The target is a KTSC domain-containing protein from Psychrobacter. The site is a mostly helical surface, rich in acidic residues, with hydroxyl groups at one end and exposed aromatic rings farther along.

Target sequence: MFLVIQNDTINLNDISRISKEGSTIKVYFISQSSAAVYEYDTESDASEVEYKIFKNLEEKKLVV

The starting design is a helical minibinder of 92 residues: SRNLERKIETVREIFEDNRDELTPEVQEELEEILDDLYELYPKIRALAAALGAAGGEDAELAAELAELISQAEKKIARFYDIFLSFRRAAAN

Here is the predicted structure of the unmutated complex.
Amino acid sequence: MFLVIQNDTINLNDISRISKEGSTIKVYFISQSSAAVYEYDTESDASEVEYKIFKNLEEKKLVV
Amino acid sequence: SRNLERKIETVREIFEDNRDELTPEVQEELEEILDDLYELYPKIRALAAALGAAGGEDAELAAELAELISQAEKKIARFYDIFLSFRRAAAN
Repeated sequence: MFLVIQNDTINLNDISRISKEGSTIKVYFISQSSAAVYEYDTESDASEVEYKIFKNLEEKKLVV
Repeated sequence: SRNLERKIETVREIFEDNRDELTPEVQEELEEILDDLYELYPKIRALAAALGAAGGEDAELAAELAELISQAEKKIARFYDIFLSFRRAAAN
């Protein structure tokens, strides 16, 4: 299963943490020490993305 | 439609879709945010119209409009912070 975010496709099994910091989303990895950083125009844009990620993970975790 | 209007409608729909699962405290906090957003939005529309009538060249109107938009954006972000904090706690 994959997270599609901006121009990236990320293996969910490699994600250790996702956080929102102001208007950015950070994705942390098990396989590496550096995070991927995704910037948005506004904090509410980043909040909406974080919600969509959470909602999709919640639905797929229950089905998969 | 306007980006801000869509964002406000989105959080309203999230609230209504999840109303039954919210604690009274979270429901009250999210309702207060929604009330504030619905009060702000007509003011934002009025300022945008006034600025348009001034040809976009009224610096005080532009600053006031930007401030109210900033306030609305922060309230939308706060809605998501509260909602997601609640849903994460419930998932554990």

All structures and outcomes here are computed rather than measured, so each statement about binding is a prediction drawn from scoring a modeled interface. The binder meets the target with helices 1 and 3. Each step mutates the incumbent, the best design so far.

## Step 1: Positions 76, 80 and 81

Together, p.Ile76Val, p.Tyr80Thr and p.Asp81Trp are predicted to weaken binding greatly. In the incumbent's helix 3, Ile76 rests on target Ser44, Tyr80 covers target Ser47, Glu48 and Tyr51, and Asp81 forms a salt bridge with target Lys20. The variant cannot be placed reliably on the target. Shrinking two packing residues and exchanging a charge for a bulky ring could all contribute, and the incumbent stays.

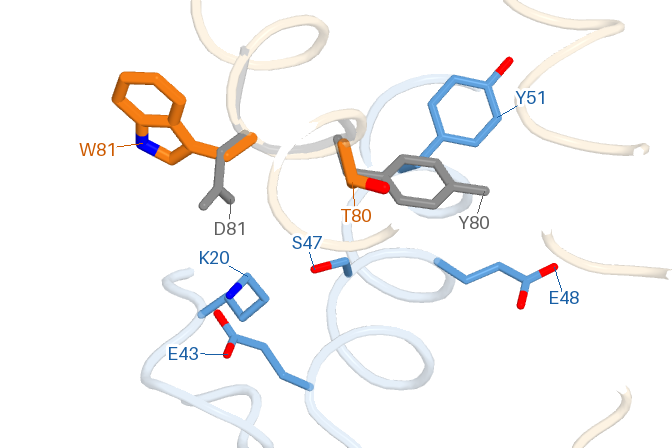
Mutations p.Tyr80Thr and p.Asp81Trp are overlaid on the earlier pose, with old side chains gray, new ones orange, and target Lys20, Glu43, Ser47, Glu48 and Tyr51 blue. Only one of the repeated predictions is pictured each time, with dashes for its possible hydrogen bonds; the text counts only contacts that most of the models share.

## Step 2: Position 52

With p.Gly52Ala, predicted affinity is essentially unchanged. Alanine generally suits a helix better than glycine, but neither makes steady target contact from this helix 2 position. The mutation is not kept.

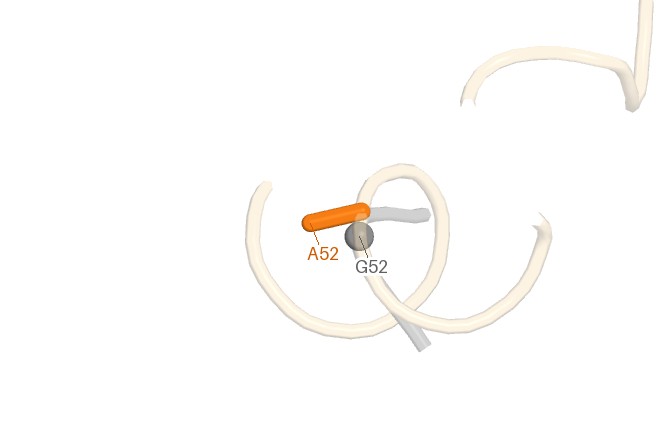
Mutation p.Gly52Ala is shown, with no target residue near enough to draw.

## Step 3: Positions 14, 73 and 81

Computed binding goes down sharply with p.Ile14Val, p.Glu73Met and p.Asp81Leu. Valine shortens a helix 1 side chain that touches target Tyr51. Methionine cannot reproduce the hydrogen bonds from binder Glu73 to target Thr42 and Ser44, and leucine cannot pair with target Lys20. These are plausible costs, but the variant has no dependable bound model and the effects cannot be separated. All three are discarded.

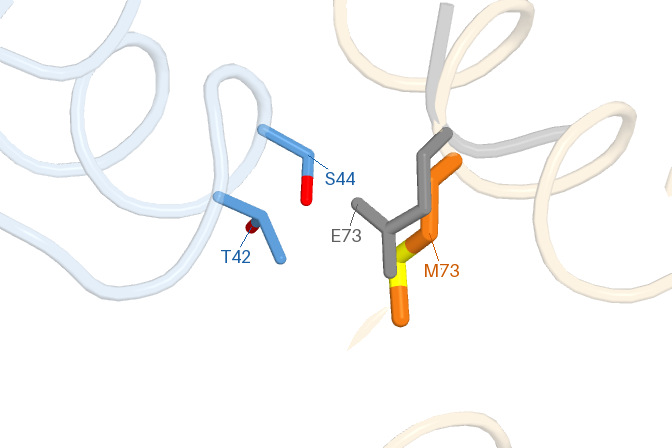
Mutation p.Glu73Met appears beside target Thr42 and Ser44.

## Step 4: Position 61

The mutation p.Leu61Ile leaves computed binding about level. It moves a side-chain branch at a helix 3 position where neither residue consistently meets the target. The binder retains Leu61.

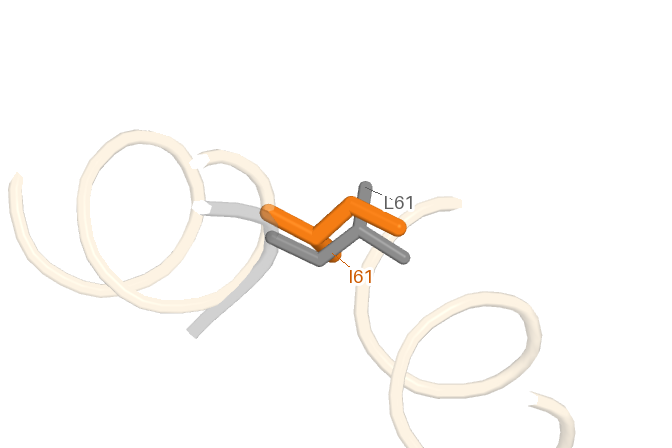
Mutation p.Leu61Ile is shown without target residues, as none lies close by.

## Step 5: Positions 7, 14 and 84

The combination of p.Lys7Tyr, p.Ile14Leu and p.Leu84Phe is expected to reduce affinity greatly. On helix 1, binder Lys7 hydrogen-bonds to target Thr42 and Ser44 and pairs with target Asp45. Binder Ile14 touches target Tyr51, while Leu84 on helix 3 lies against target Glu50, Tyr51 and Phe54. The variant's placement is uncertain, so the lost charge and the reshaped packing both remain possible causes. The incumbent stands.

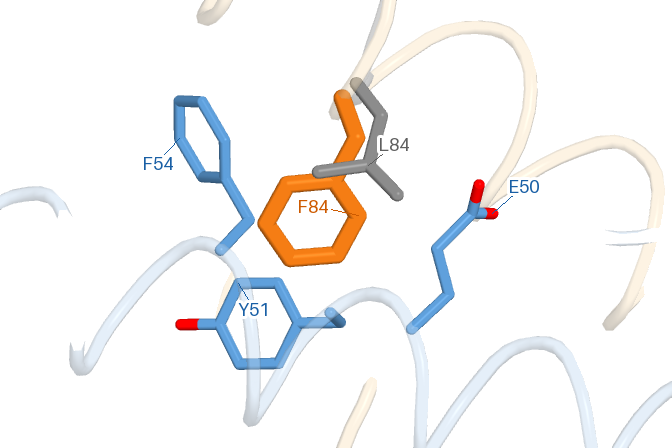
Mutation p.Leu84Phe is superimposed on the earlier pose near target Glu50, Tyr51 and Phe54.

## Step 6: Phenylalanine at position 80

Predicted affinity holds roughly steady with p.Tyr80Phe. Phenylalanine covers target Ser47, Glu48 and Tyr51 just as tyrosine does, suggesting that the hydroxyl contributes little. The incumbent keeps its tyrosine.

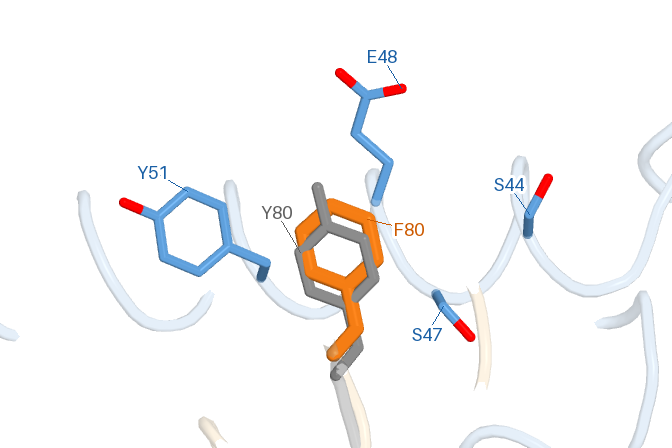
Mutation p.Tyr80Phe is drawn with target Ser44, Ser47, Glu48 and Tyr51.

## Step 7: Leucine at position 80

With p.Tyr80Leu, predicted affinity falls steeply. No convincing bound arrangement emerges, and the mutation is dropped. Because phenylalanine is tolerated, hydrophobicity alone seems insufficient: leucine probably lacks the reach and flat face needed to cover this part of the target helix.

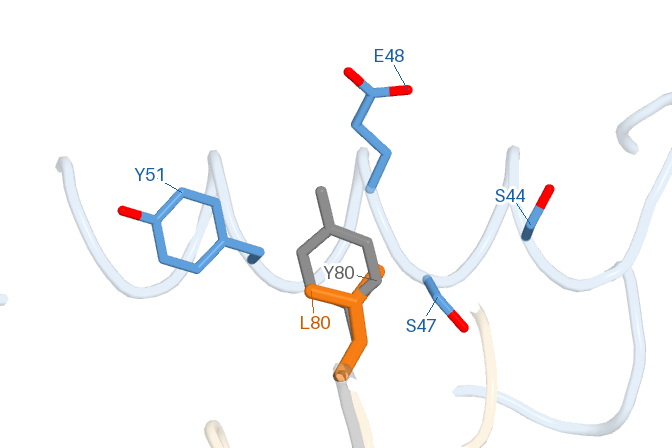
Mutation p.Tyr80Leu is laid onto the earlier pose beside target Ser44, Ser47, Glu48 and Tyr51.

## Step 8: Position 10

The mutation p.Thr10Phe is predicted to strengthen binding. Threonine on helix 1 only grazes target Glu48, whereas phenylalanine lies against target Glu48, Tyr51 and Lys52. Even charged residues offer nonpolar surface along their carbon chains, and the ring probably buries some of it along with part of the tyrosine. This variant becomes the incumbent.

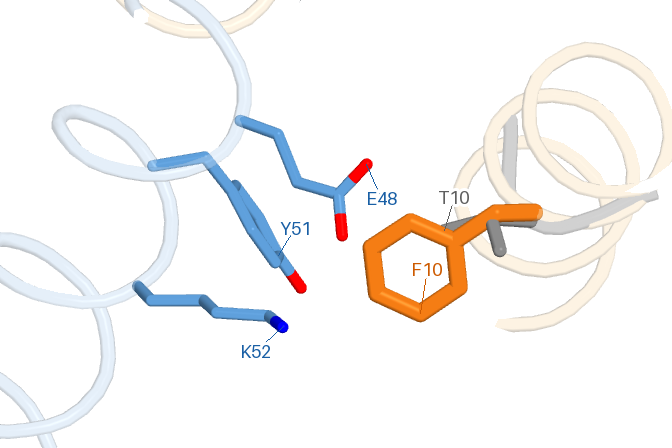
Mutation p.Thr10Phe is shown with target Glu48, Tyr51 and Lys52.

## Step 9: Position 77

By the score, p.Ala77Asn is comparable to the incumbent. Asparagine on helix 3 preserves alanine's contact with target Glu43, touches target Ser44, and hydrogen-bonds to that serine's backbone and to target Ser47. The new bonds may only repay the cost of stripping water from the amide. Binder Ala77 stays.

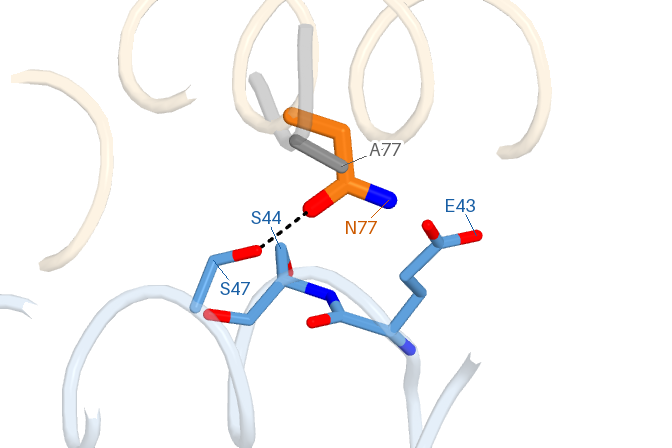
Mutation p.Ala77Asn appears with target Glu43, Ser44 and Ser47.

## Step 10: Aspartate at position 91

Computed binding hardly moves with p.Ala91Asp. Near the end of helix 3, alanine brushes target Val63 and Val64, while aspartate sits close to the like charge of target Glu58. Solvent or a mobile helix end may soften the repulsion. The mutation is not adopted.

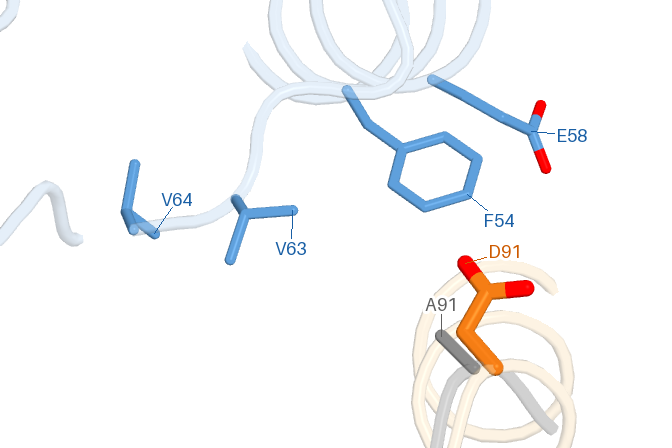
Mutation p.Ala91Asp is drawn near target Phe54, Glu58, Val63 and Val64.

## Step 11: Asparagine at position 80

The p.Tyr80Asn variant is far inferior by the score. A short polar amide replaces the ring that covers target Ser47, Glu48 and Tyr51, and the binder's position becomes uncertain. As with leucine, the likely cause is lost aromatic packing. Tyrosine remains.

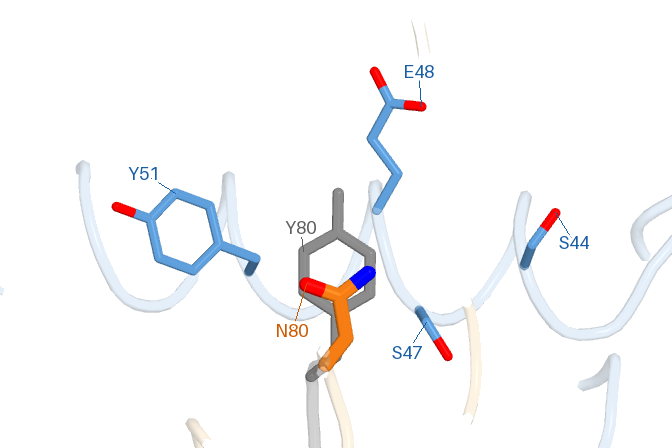
Mutation p.Tyr80Asn is shown beside target Ser44, Ser47, Glu48 and Tyr51.

## Step 12: Aspartate at position 73

Predicted affinity rises with p.Glu73Asp. Aspartate keeps the hydrogen bonds to target Thr42 and Ser44, adds others to the backbone of target Glu43 and Ser44, and now also rests against that serine. The charge is unchanged, so the shorter side chain probably seats the carboxylate better at the start of the target helix, where backbone NH groups are typically available. Asp73 joins Phe10 in the incumbent.

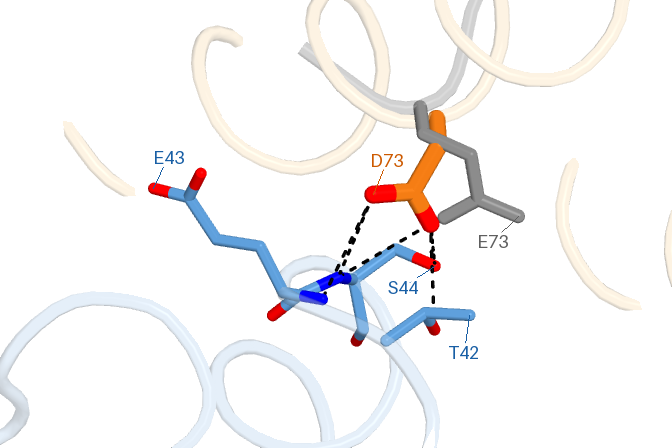
Mutation p.Glu73Asp is drawn with target Thr42, Glu43 and Ser44.

## Step 13: Glutamine at position 73

The mutation p.Asp73Gln is expected to reduce affinity substantially. Glutamine still touches target Thr42 and hydrogen-bonds to target Ser44, but the bonds to the threonine and the target backbone disappear. A longer, neutral amide appears to be a poor substitute for the compact carboxylate, so the binder keeps Asp73.

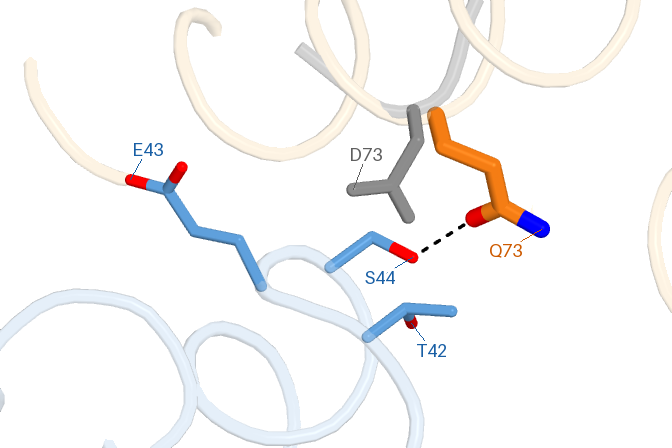
Mutation p.Asp73Gln appears beside target Thr42, Glu43 and Ser44.

## Step 14: Valine at position 91

With p.Ala91Val, predicted affinity stays much the same. Neither the current incumbent's alanine nor the valine maintains a target contact, so the extra nonpolar surface apparently goes unused. Alanine is retained.

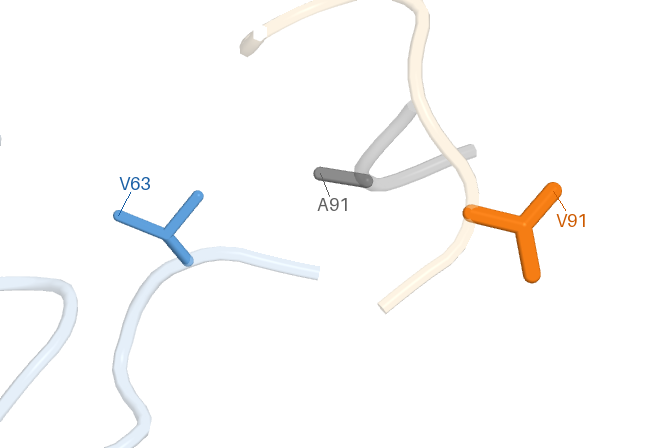
Mutation p.Ala91Val is shown with target Val63.

## Step 15: Position 7

Computed binding goes down markedly with p.Lys7Ser. Serine only skims target Glu48, giving up lysine's salt bridge to target Asp45 and its hydrogen bonds to target Thr42 and Ser44. Binder Asp73 also loses its bond to the backbone of target Glu43 and its packing against target Ser44. This suggests that the two binder residues form one polar network. Lysine stays.

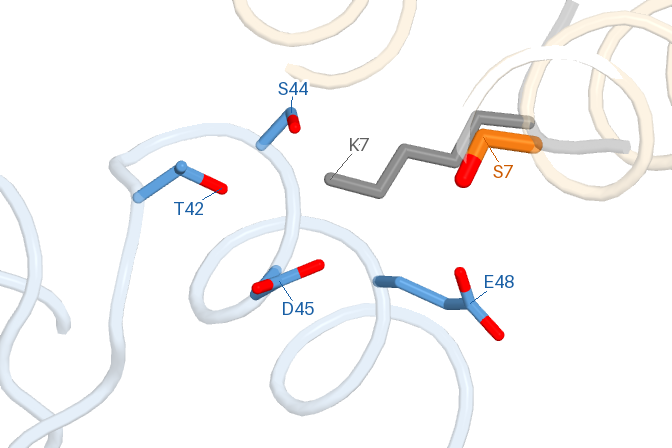
Mutation p.Lys7Ser is drawn with target Thr42, Ser44, Asp45 and Glu48.

## Step 16: Positions 32, 87 and 91

Together, p.Glu32Ser, p.Arg87Lys and p.Ala91His are expected to enhance affinity. Binder position 32, on helix 2, has no persistent target contact before or after. On helix 3, Lys87 preserves arginine's packing against target Phe54 and its salt bridge to target Glu58. Binder His91 adds a hydrogen bond to that glutamate and touches target Val63, although binder Asp73 stops packing against target Thr42. The histidine contacts offer a plausible explanation, but no mutation here is tested alone. All three are carried forward.

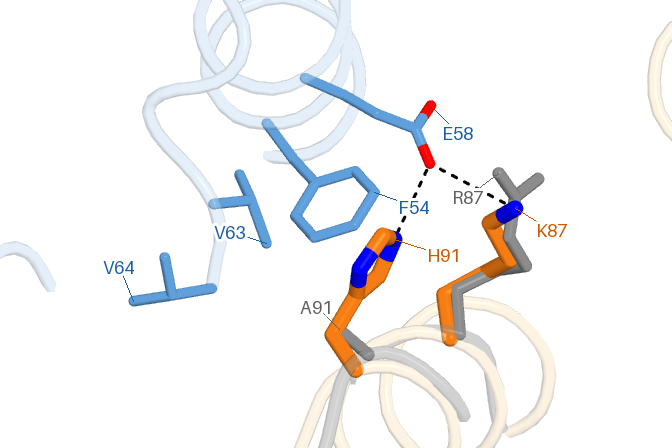
Mutations p.Arg87Lys and p.Ala91His appear with target Phe54, Glu58, Val63 and Val64.

## The final design

The last incumbent is the best overall, carrying p.Thr10Phe, p.Glu32Ser, p.Glu73Asp, p.Arg87Lys and p.Ala91His. It is far superior to the starting design by the score, and its interface is modeled with confidence.

Final sequence: SRNLERKIEFVREIFEDNRDELTPEVQEELESILDDLYELYPKIRALAAALGAAGGEDAELAAELAELISQADKKIARFYDIFLSFKRAAHN

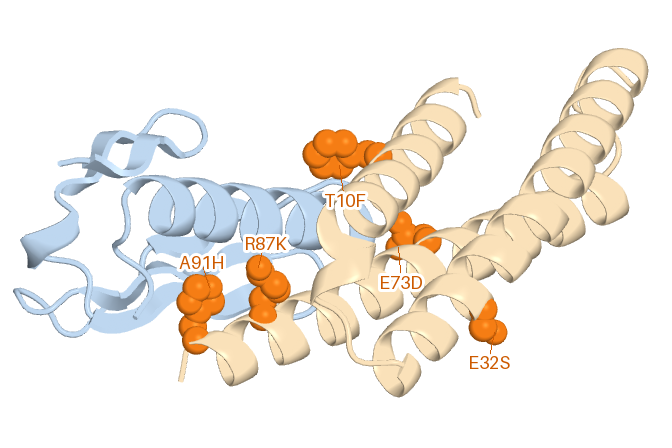
The whole final complex shows the target in pale blue and the binder in pale orange, with side chains that differ from the start as orange spheres.

## What this target wants from a binder

At the polar end of the site, from target Thr42 to Asp45, the predictions favor a long, positive lysine at binder position 7 and a short, negative aspartate at 73. Around target Glu48 and Tyr51, they favor aromatic rings: phenylalanine at binder position 10, and tyrosine or phenylalanine at 80. Binder Ile14, Phe83 and Leu84 complete this packing, and binder Arg6 and Arg88 pair with target Glu48 and Glu50, respectively, though none of these is tested individually.

Near target Phe54, Glu58 and Val63, the favored binder has Lys87 and His91, which are supported only as a set with Ser32. Changes confined to positions away from the interface bring no predicted gain, and extra hydrogen bonds at binder position 77 bring none either. The predictions argue most clearly against removing the binder's ring at 80, replacing its lysine at 7 with serine, or exchanging its aspartate at 73 for a longer, neutral amide.